User: The target is a MarR family transcriptional regulator from Bacillota.

Target sequence: MMNLNDERKNRISYSLLTVIYKFSENDKQTRYYGTDTPLFSSEIHMIRAIKEEEGIHITGLANKLGVTKGAVSQIVNKLDKKGFIIKETDLNNKSKLTIKLTPKGEIADANHVKLHKKFDALINNILKEASNEEIKFLKNFLDKVKDEIEDFEEKLTE

Starting nanobody, numbered sequentially along the chain: EVQLVESGGGVVQPGGSLRLSCAASGFSVSTAVLYWYRQAAGIERELIASIFTDGTIAYVDSVKGRFTISRDNSENTMYLQMNSLRAEDTGLYYCTAVDPETVAFSTGGEGVYWGQGTLVTVSS

Predicted complex (target, then binder):
Amino acid sequence: MMNLNDERKNRISYSLLTVIYKFSENDKQTRYYGTDTPLFSSEIHMIRAIKEEEGIHITGLANKLGVTKGAVSQIVNKLDKKGFIIKETDLNNKSKLTIKLTPKGEIADANHVKLHKKFDALINNILKEASNEEIKFLKNFLDKVKDEIEDFEEKLTE
Amino acid sequence: EVQLVESGGGVVQPGGSLRLSCAASGFSVSTAVLYWYRQAAGIERELIASIFTDGTIAYVDSVKGRFTISRDNSENTMYLQMNSLRAEDTGLYYCTAVDPETVAFSTGGEGVYWGQGTLVTVSS
Repeated sequence: MMNLNDERKNRISYSLLTVIYKFSENDKQTRYYGTDTPLFSSEIHMIRAIKEEEGIHITGLANKLGVTKGAVSQIVNKLDKKGFIIKETDLNNKSKLTIKLTPKGEIADANHVKLHKKFDALINNILKEASNEEIKFLKNFLDKVKDEIEDFEEKLTE
Repeated sequence: EVQLVESGGGVVQPGGSLRLSCAASGFSVSTAVLYWYRQAAGIERELIASIFTDGTIAYVDSVKGRFTISRDNSENTMYLQMNSLRAEDTGLYYCTAVDPETVAFSTGGEGVYWGQGTLVTVSS
């Protein structure tokens, strides 16, 4: 028979997975970000990464995002065709391409930043009456879940 | 009843000029972000020119200095003046208008309007 503390922990994990599922389903949708062309979450995040370091190479983007060069190349090619980025030959290494945003890409990034700010405001409002200690605990809990998630999958397969 | 109607396409010799028009009805061009696209046979549609709501204008390198995008708010029409035309400029030209407030966070594409296109053929 489950005691009250175990029931609370089970409800927290269910709540966490429910939030993750809802976020994942929303991530499958495209958004226009103030332009005429819809973008997937992966595409707008690539635009953000390029904006943070204009002139970056494919290799630099792969390192920055922690993904393969092939994955970066696929998304970059889609963004190029959609008119969000420009690929240019690197003057110092003609076998490599540098990447920067078009004005359309700049608009998409700016609206993505606005959406992020709205999400931050939502979270701050939810936490408006939380103590500093409660916020610190919550942050630490979320960080620990993040750090343990790869370990969890490995333990299940052993 | 939002419509964009392109006109002004046709056949022209290399080095020639054409002026494309994109007449809007059902919304105001003065408050929209406006684009011209072109699509050559067998190639994906390419953005070539833009006017943003703050008046900023942008061109791709392949048309810069040869093409001029403009708008006339009193006629509710956008234009593309194409000079020094080349064979590679041949294609179907589309205009697009975007209401930036409507589409800022939109998932459904409300506020994005497309014309049907006007054909430009550059050949001798």

Advisor: All structures and binding effects here are predictions from computer-modelled interfaces, not measurements.

User: What does V103->Q + G109->Y do in the binder's CDR3?

Advisor: V103 shares a backbone hydrogen bond with target G34, while G109 grazes target Y32. The pair is expected to reduce affinity. No reliable pose emerges, leaving the cause unclear.

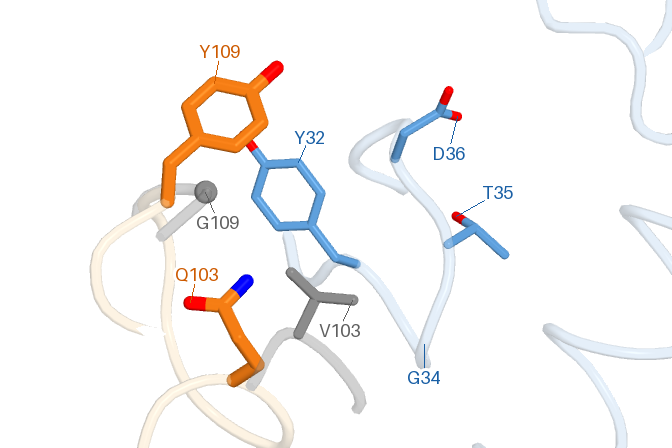
V103->Q + G109->Y near target Y32 and G34, with old side chains gray, new ones orange and target residues blue. The close-ups each come from a single predicted structure, whose polar contacts are dashed; some don't hold up in repeat predictions, and the text doesn't count them.

User: And V103->P + S106->Y?

Advisor: Both original residues make backbone hydrogen bonds, V103 to target G34 and S106 to target Y32. This variant is a predicted loss, with uncertain placement. Proline could disturb the backbone pairing, but either replacement may be responsible.

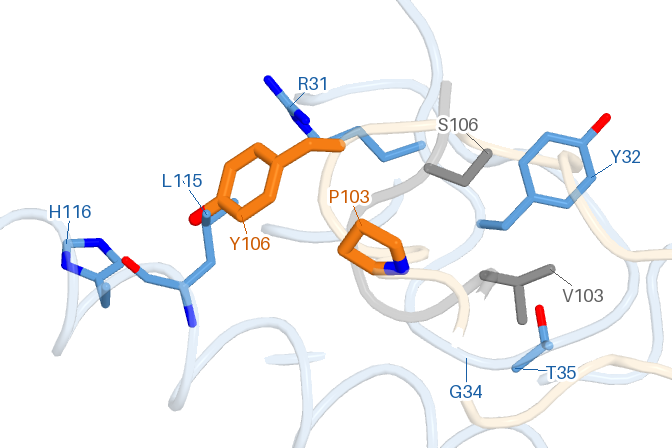
V103->P + S106->Y laid onto the earlier pose, near target Y32 and G34.

User: What about V103->A alone?

Advisor: Valine rests against target G34 besides bonding to it. Alanine is expected to enhance affinity greatly, and this variant becomes the incumbent. The backbone bond survives, binder T96 gains a hydrogen bond to target D36, and binder S106 settles against target Y32. A smaller side chain may let the loops fit closer.

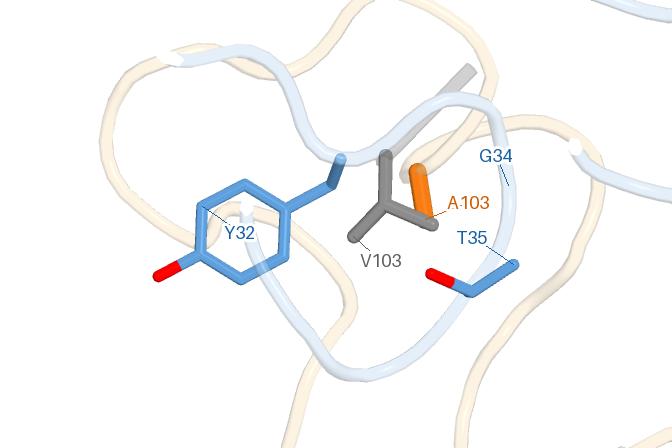
V103->A beside target Y32, G34 and T35.

User: Next door, how does A104->V fare?

Advisor: A104 lightly contacts target Y33, G34 and N111. Valine brings a large predicted loss. There is no dependable pose, though a branched side chain plausibly crowds this spot.

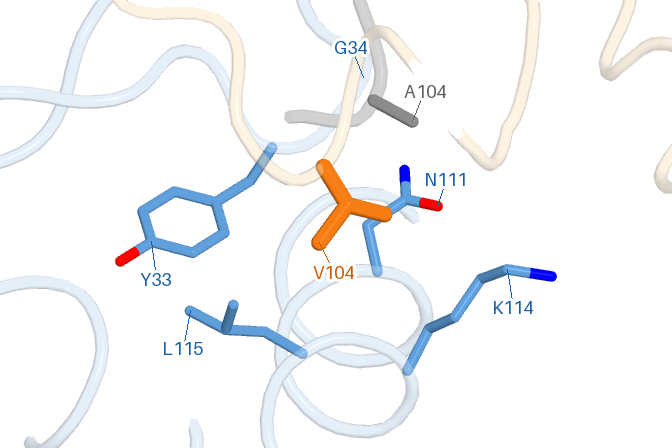
A104->V among target Y33, G34 and N111.

User: What happens with V33->H in CDR1?

Advisor: V33 has no consistent target contact. The variant is expected to be a stronger binder and takes over as incumbent. Histidine reaches I107 on a target helix, which apparently outweighs losing the hydrogen bond from binder T96 to target D36.

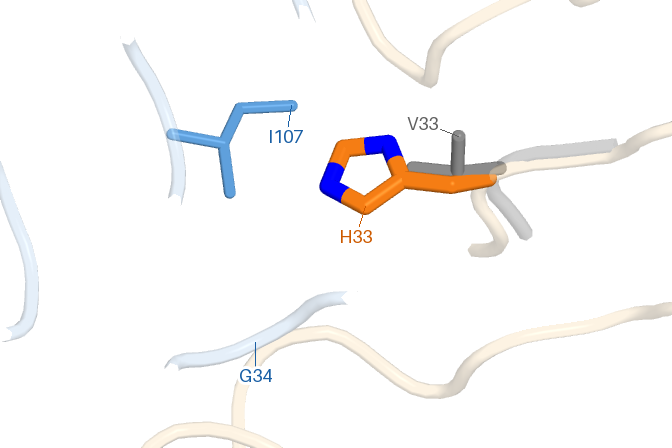
V33->H with target G34 and I107.

User: And F52->Y in CDR2?

Advisor: F52 lies against target P103, K104 and I107. Predicted affinity is essentially unchanged, so the incumbent stays. Tyrosine keeps those contacts and hydrogen-bonds to the target K104 backbone, while binder T96 regains its bond. The cost of shedding water may offset these additions.

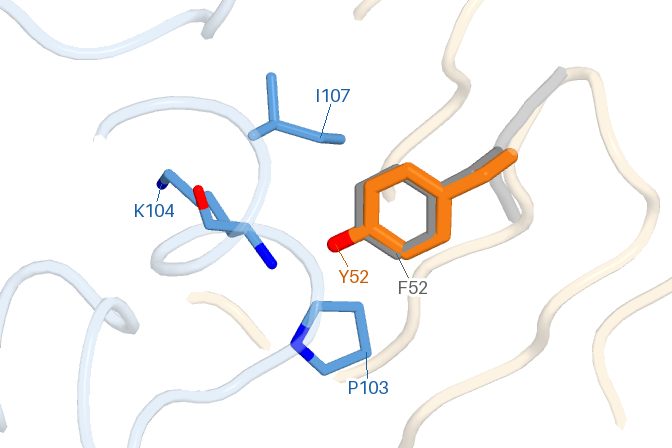
F52->Y against target P103, K104 and I107.

User: What comes of F105->T + V112->P in CDR3?

Advisor: F105 sits against target K114, L115 and K118, its backbone bonding to target R31. V112 contacts target Y32 and D36. The pair is expected to reduce affinity sharply, and its placement is unresolved. Two nonpolar contacts change together, so neither can be singled out.

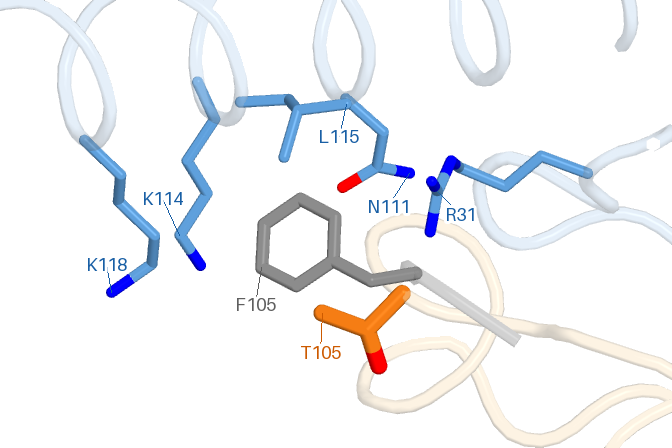
F105->T laid onto the earlier pose, near target R31, K114, L115 and K118.

User: How about G109->L?

Advisor: Glycine only brushes target Y32. The predicted loss is large. Leucine does meet Y32, but binder S106 loses its packing there, and binder Y35 leaves target K104. The loop may need glycine's small size or flexibility.

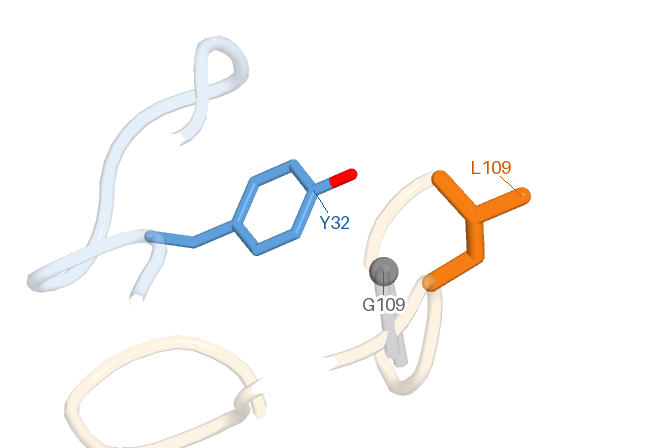
G109->L beside target Y32.

User: What does H33->F change?

Advisor: H33 leans on target I107. With phenylalanine, the variant is expected to be a weaker binder. The new ring also touches I107, so the contacts don't explain the difference.

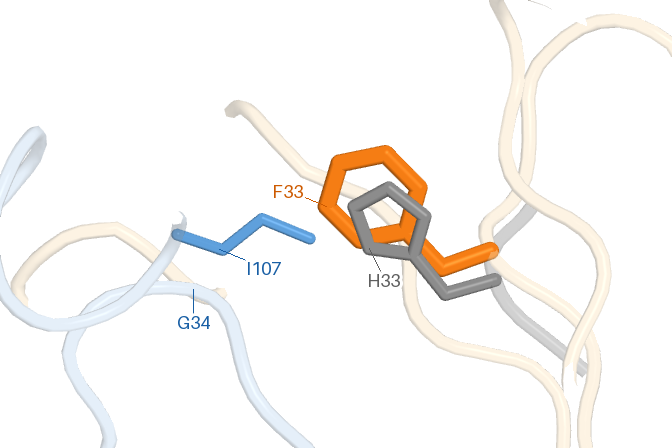
H33->F near target G34 and I107.

User: And V112->E?

Advisor: V112 nestles against target Y32 and D36. Glutamate gives a steep predicted loss and no trustworthy pose. Its negative charge probably suits neither the aromatic ring nor the acidic D36.

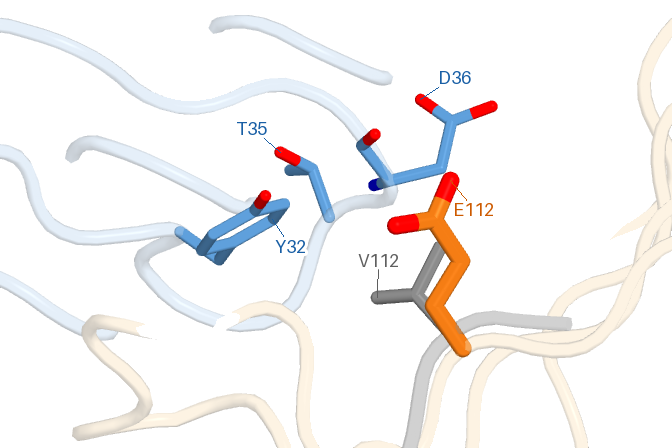
V112->E with target Y32, T35 and D36.

User: What about Y35->N + F52->Y?

Advisor: Y35, in CDR1, contacts target D36 and K104, while F52 contacts target P103, K104 and I107. This is a predicted gain, and both replacements enter the incumbent. Binder N35 and T96 now hydrogen-bond to target D36, and Y52 covers target P103 and I107. Since F52->Y alone is neutral, asparagine likely drives the gain, though the two may cooperate.

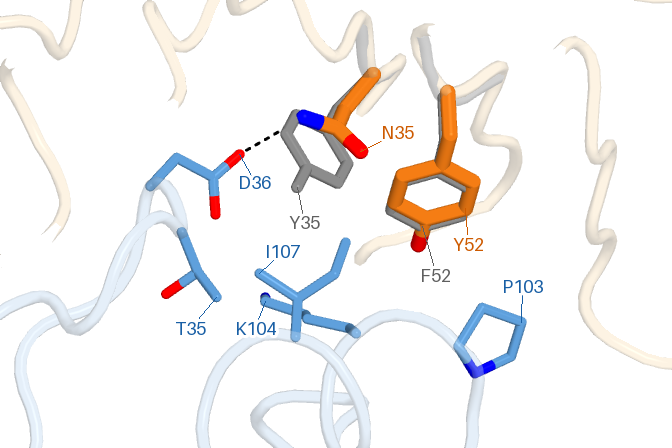
Y35->N + F52->Y near target D36, P103, K104 and I107.

User: How does A104->L + F105->I compare?

Advisor: A104 skims target Y33, G34 and N111, and F105 covers target K114, L115 and K118. This is expected to be a much weaker binder. Leucine reaches target N111, K114 and L115, but isoleucine retains only the backbone bond to target R31. Leucine's contacts seemingly cannot replace the ring's.

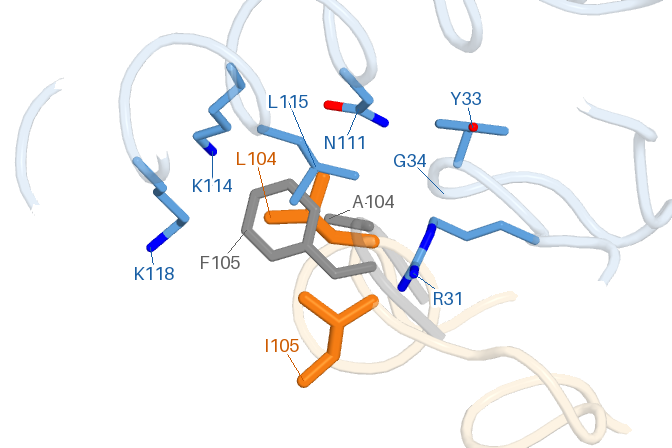
A104->L + F105->I with target R31, N111, K114, L115 and K118.

User: And T96->R, at the base of CDR3?

Advisor: T96 touches and hydrogen-bonds to target D36. Arginine is expected to reduce affinity greatly. It bonds to the D36 backbone and the pose shifts: binder Y37 loses D36, and binder H33 moves from target I107 to target G34, T35 and D36. Despite its complementary charge, arginine is probably too long.

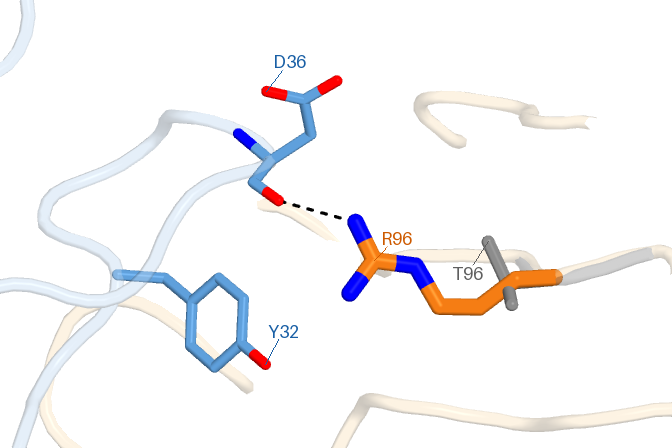
T96->R near target Y32 and D36, with the old binder laid onto the new pose.

User: What does A103->S + G108->E do?

Advisor: A103 pairs with the target G34 backbone, and G108 grazes target Y32. Predicted affinity holds about level, so neither replacement is kept. The contacts persist, presumably because serine is small and glutamate hardly engages the target.

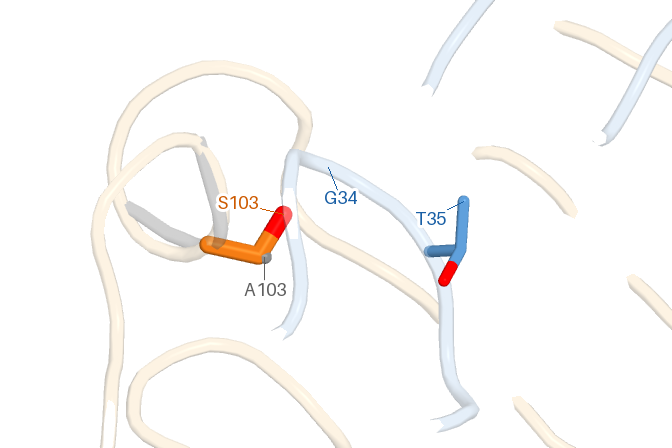
A103->S beside target G34 and T35.

User: And S106->R + G109->F?

Advisor: S106 rests on target Y32 and shares a backbone bond with it, while G109 just reaches it. A large predicted loss follows. The pose is uncertain, but two bulky side chains might crowd Y32.

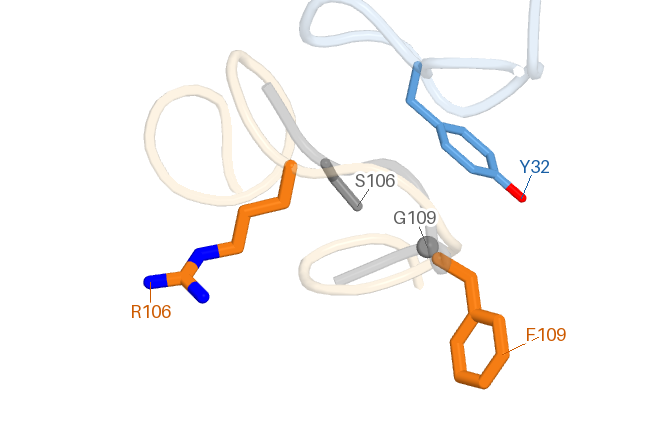
S106->R + G109->F around target Y32.

User: How does G109->R fare?

Advisor: G109 has only its faint contact with target Y32. Arginine is expected to reduce affinity. It adds no real contact, and binder S106 stops packing against Y32, again suggesting that a side chain here disturbs the loop.

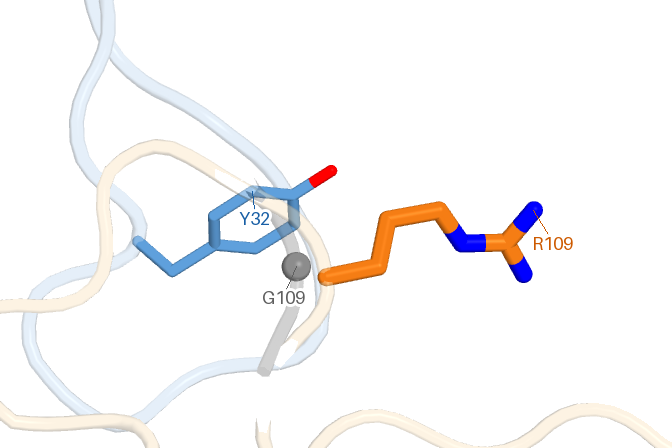
G109->R next to target Y32.

User: What about A104->M?

Advisor: Alanine sits at the edge of target Y33, G34 and N111. Methionine is a predicted loss. It reaches target N111, K114 and L115, but binder F105 loses K114, so the neighbors may compete for one surface.

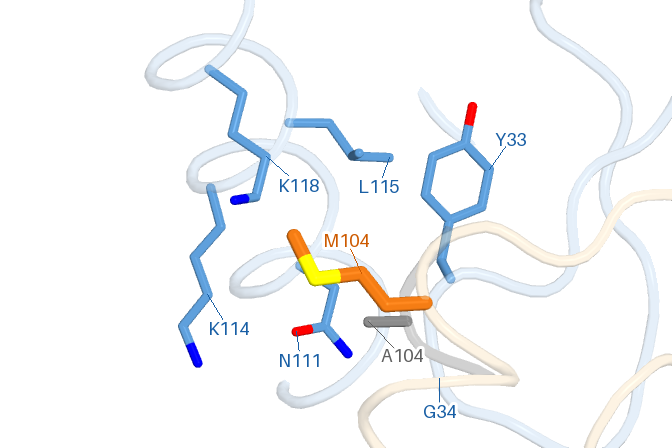
A104->M near target N111, K114 and L115.

User: And F105->L + G109->M?

Advisor: F105 spans target K114, L115 and K118, and G109 brushes target Y32. The variant is expected to be a far weaker binder. Leucine keeps the backbone bond to target R31 but misses K114. Methionine meets Y32 as binder S106 loses its packing there. Both replacements could contribute.

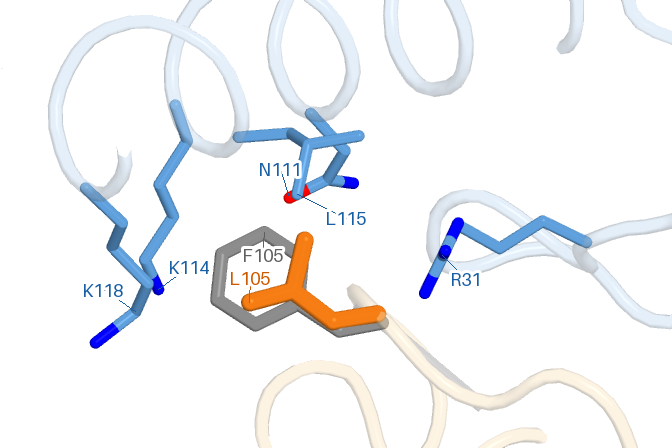
F105->L with target R31, K114, L115 and K118.

User: Which design ranks highest overall?

Advisor: The incumbent carrying V33->H + Y35->N + F52->Y + V103->A. Its interface is confidently modelled, and it is expected to be a much stronger binder than the start.

Sequence: EVQLVESGGGVVQPGGSLRLSCAASGFSVSTAHLNWYRQAAGIERELIASIYTDGTIAYVDSVKGRFTISRDNSENTMYLQMNSLRAEDTGLYYCTAVDPETAAFSTGGEGVYWGQGTLVTVSS

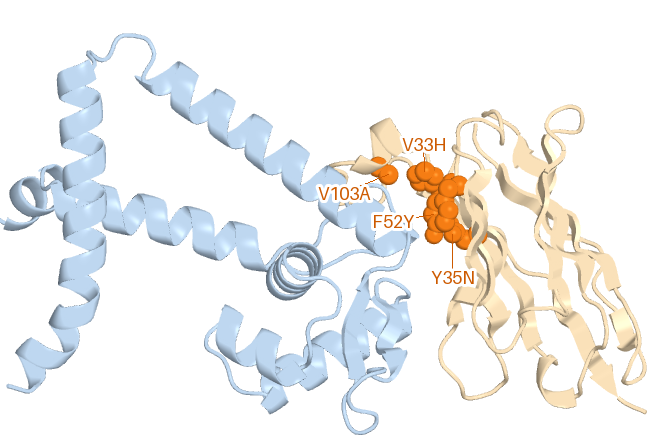
The final complex, target pale blue and binder pale orange, with side chains that differ from the start as orange spheres.

User: What does this target want from a binder?

Advisor: The predictions favor a close fit along the target loop from R31 to T37. Binder N35, T96 and framework Y37 surround target D36 with neutral hydrogen-bonding groups, with nonpolar V98 and V112 alongside. The backbones of binder A103, F105 and S106 bond to target G34, R31 and Y32, respectively. That CDR3 stretch does best with alanine or serine at 103, alanine at 104 and glycine at 109.

Against the target helices, the predictions favor rings: binder F105 on target K114, L115 and K118, tyrosine or phenylalanine at binder 52 on target P103 and I107, and histidine at binder 33 on target I107.

They disfavor added bulk at binder 104 or 109, glutamate at 112 and arginine at 96. Replacing F105 also looks risky, although it changes only alongside other replacements.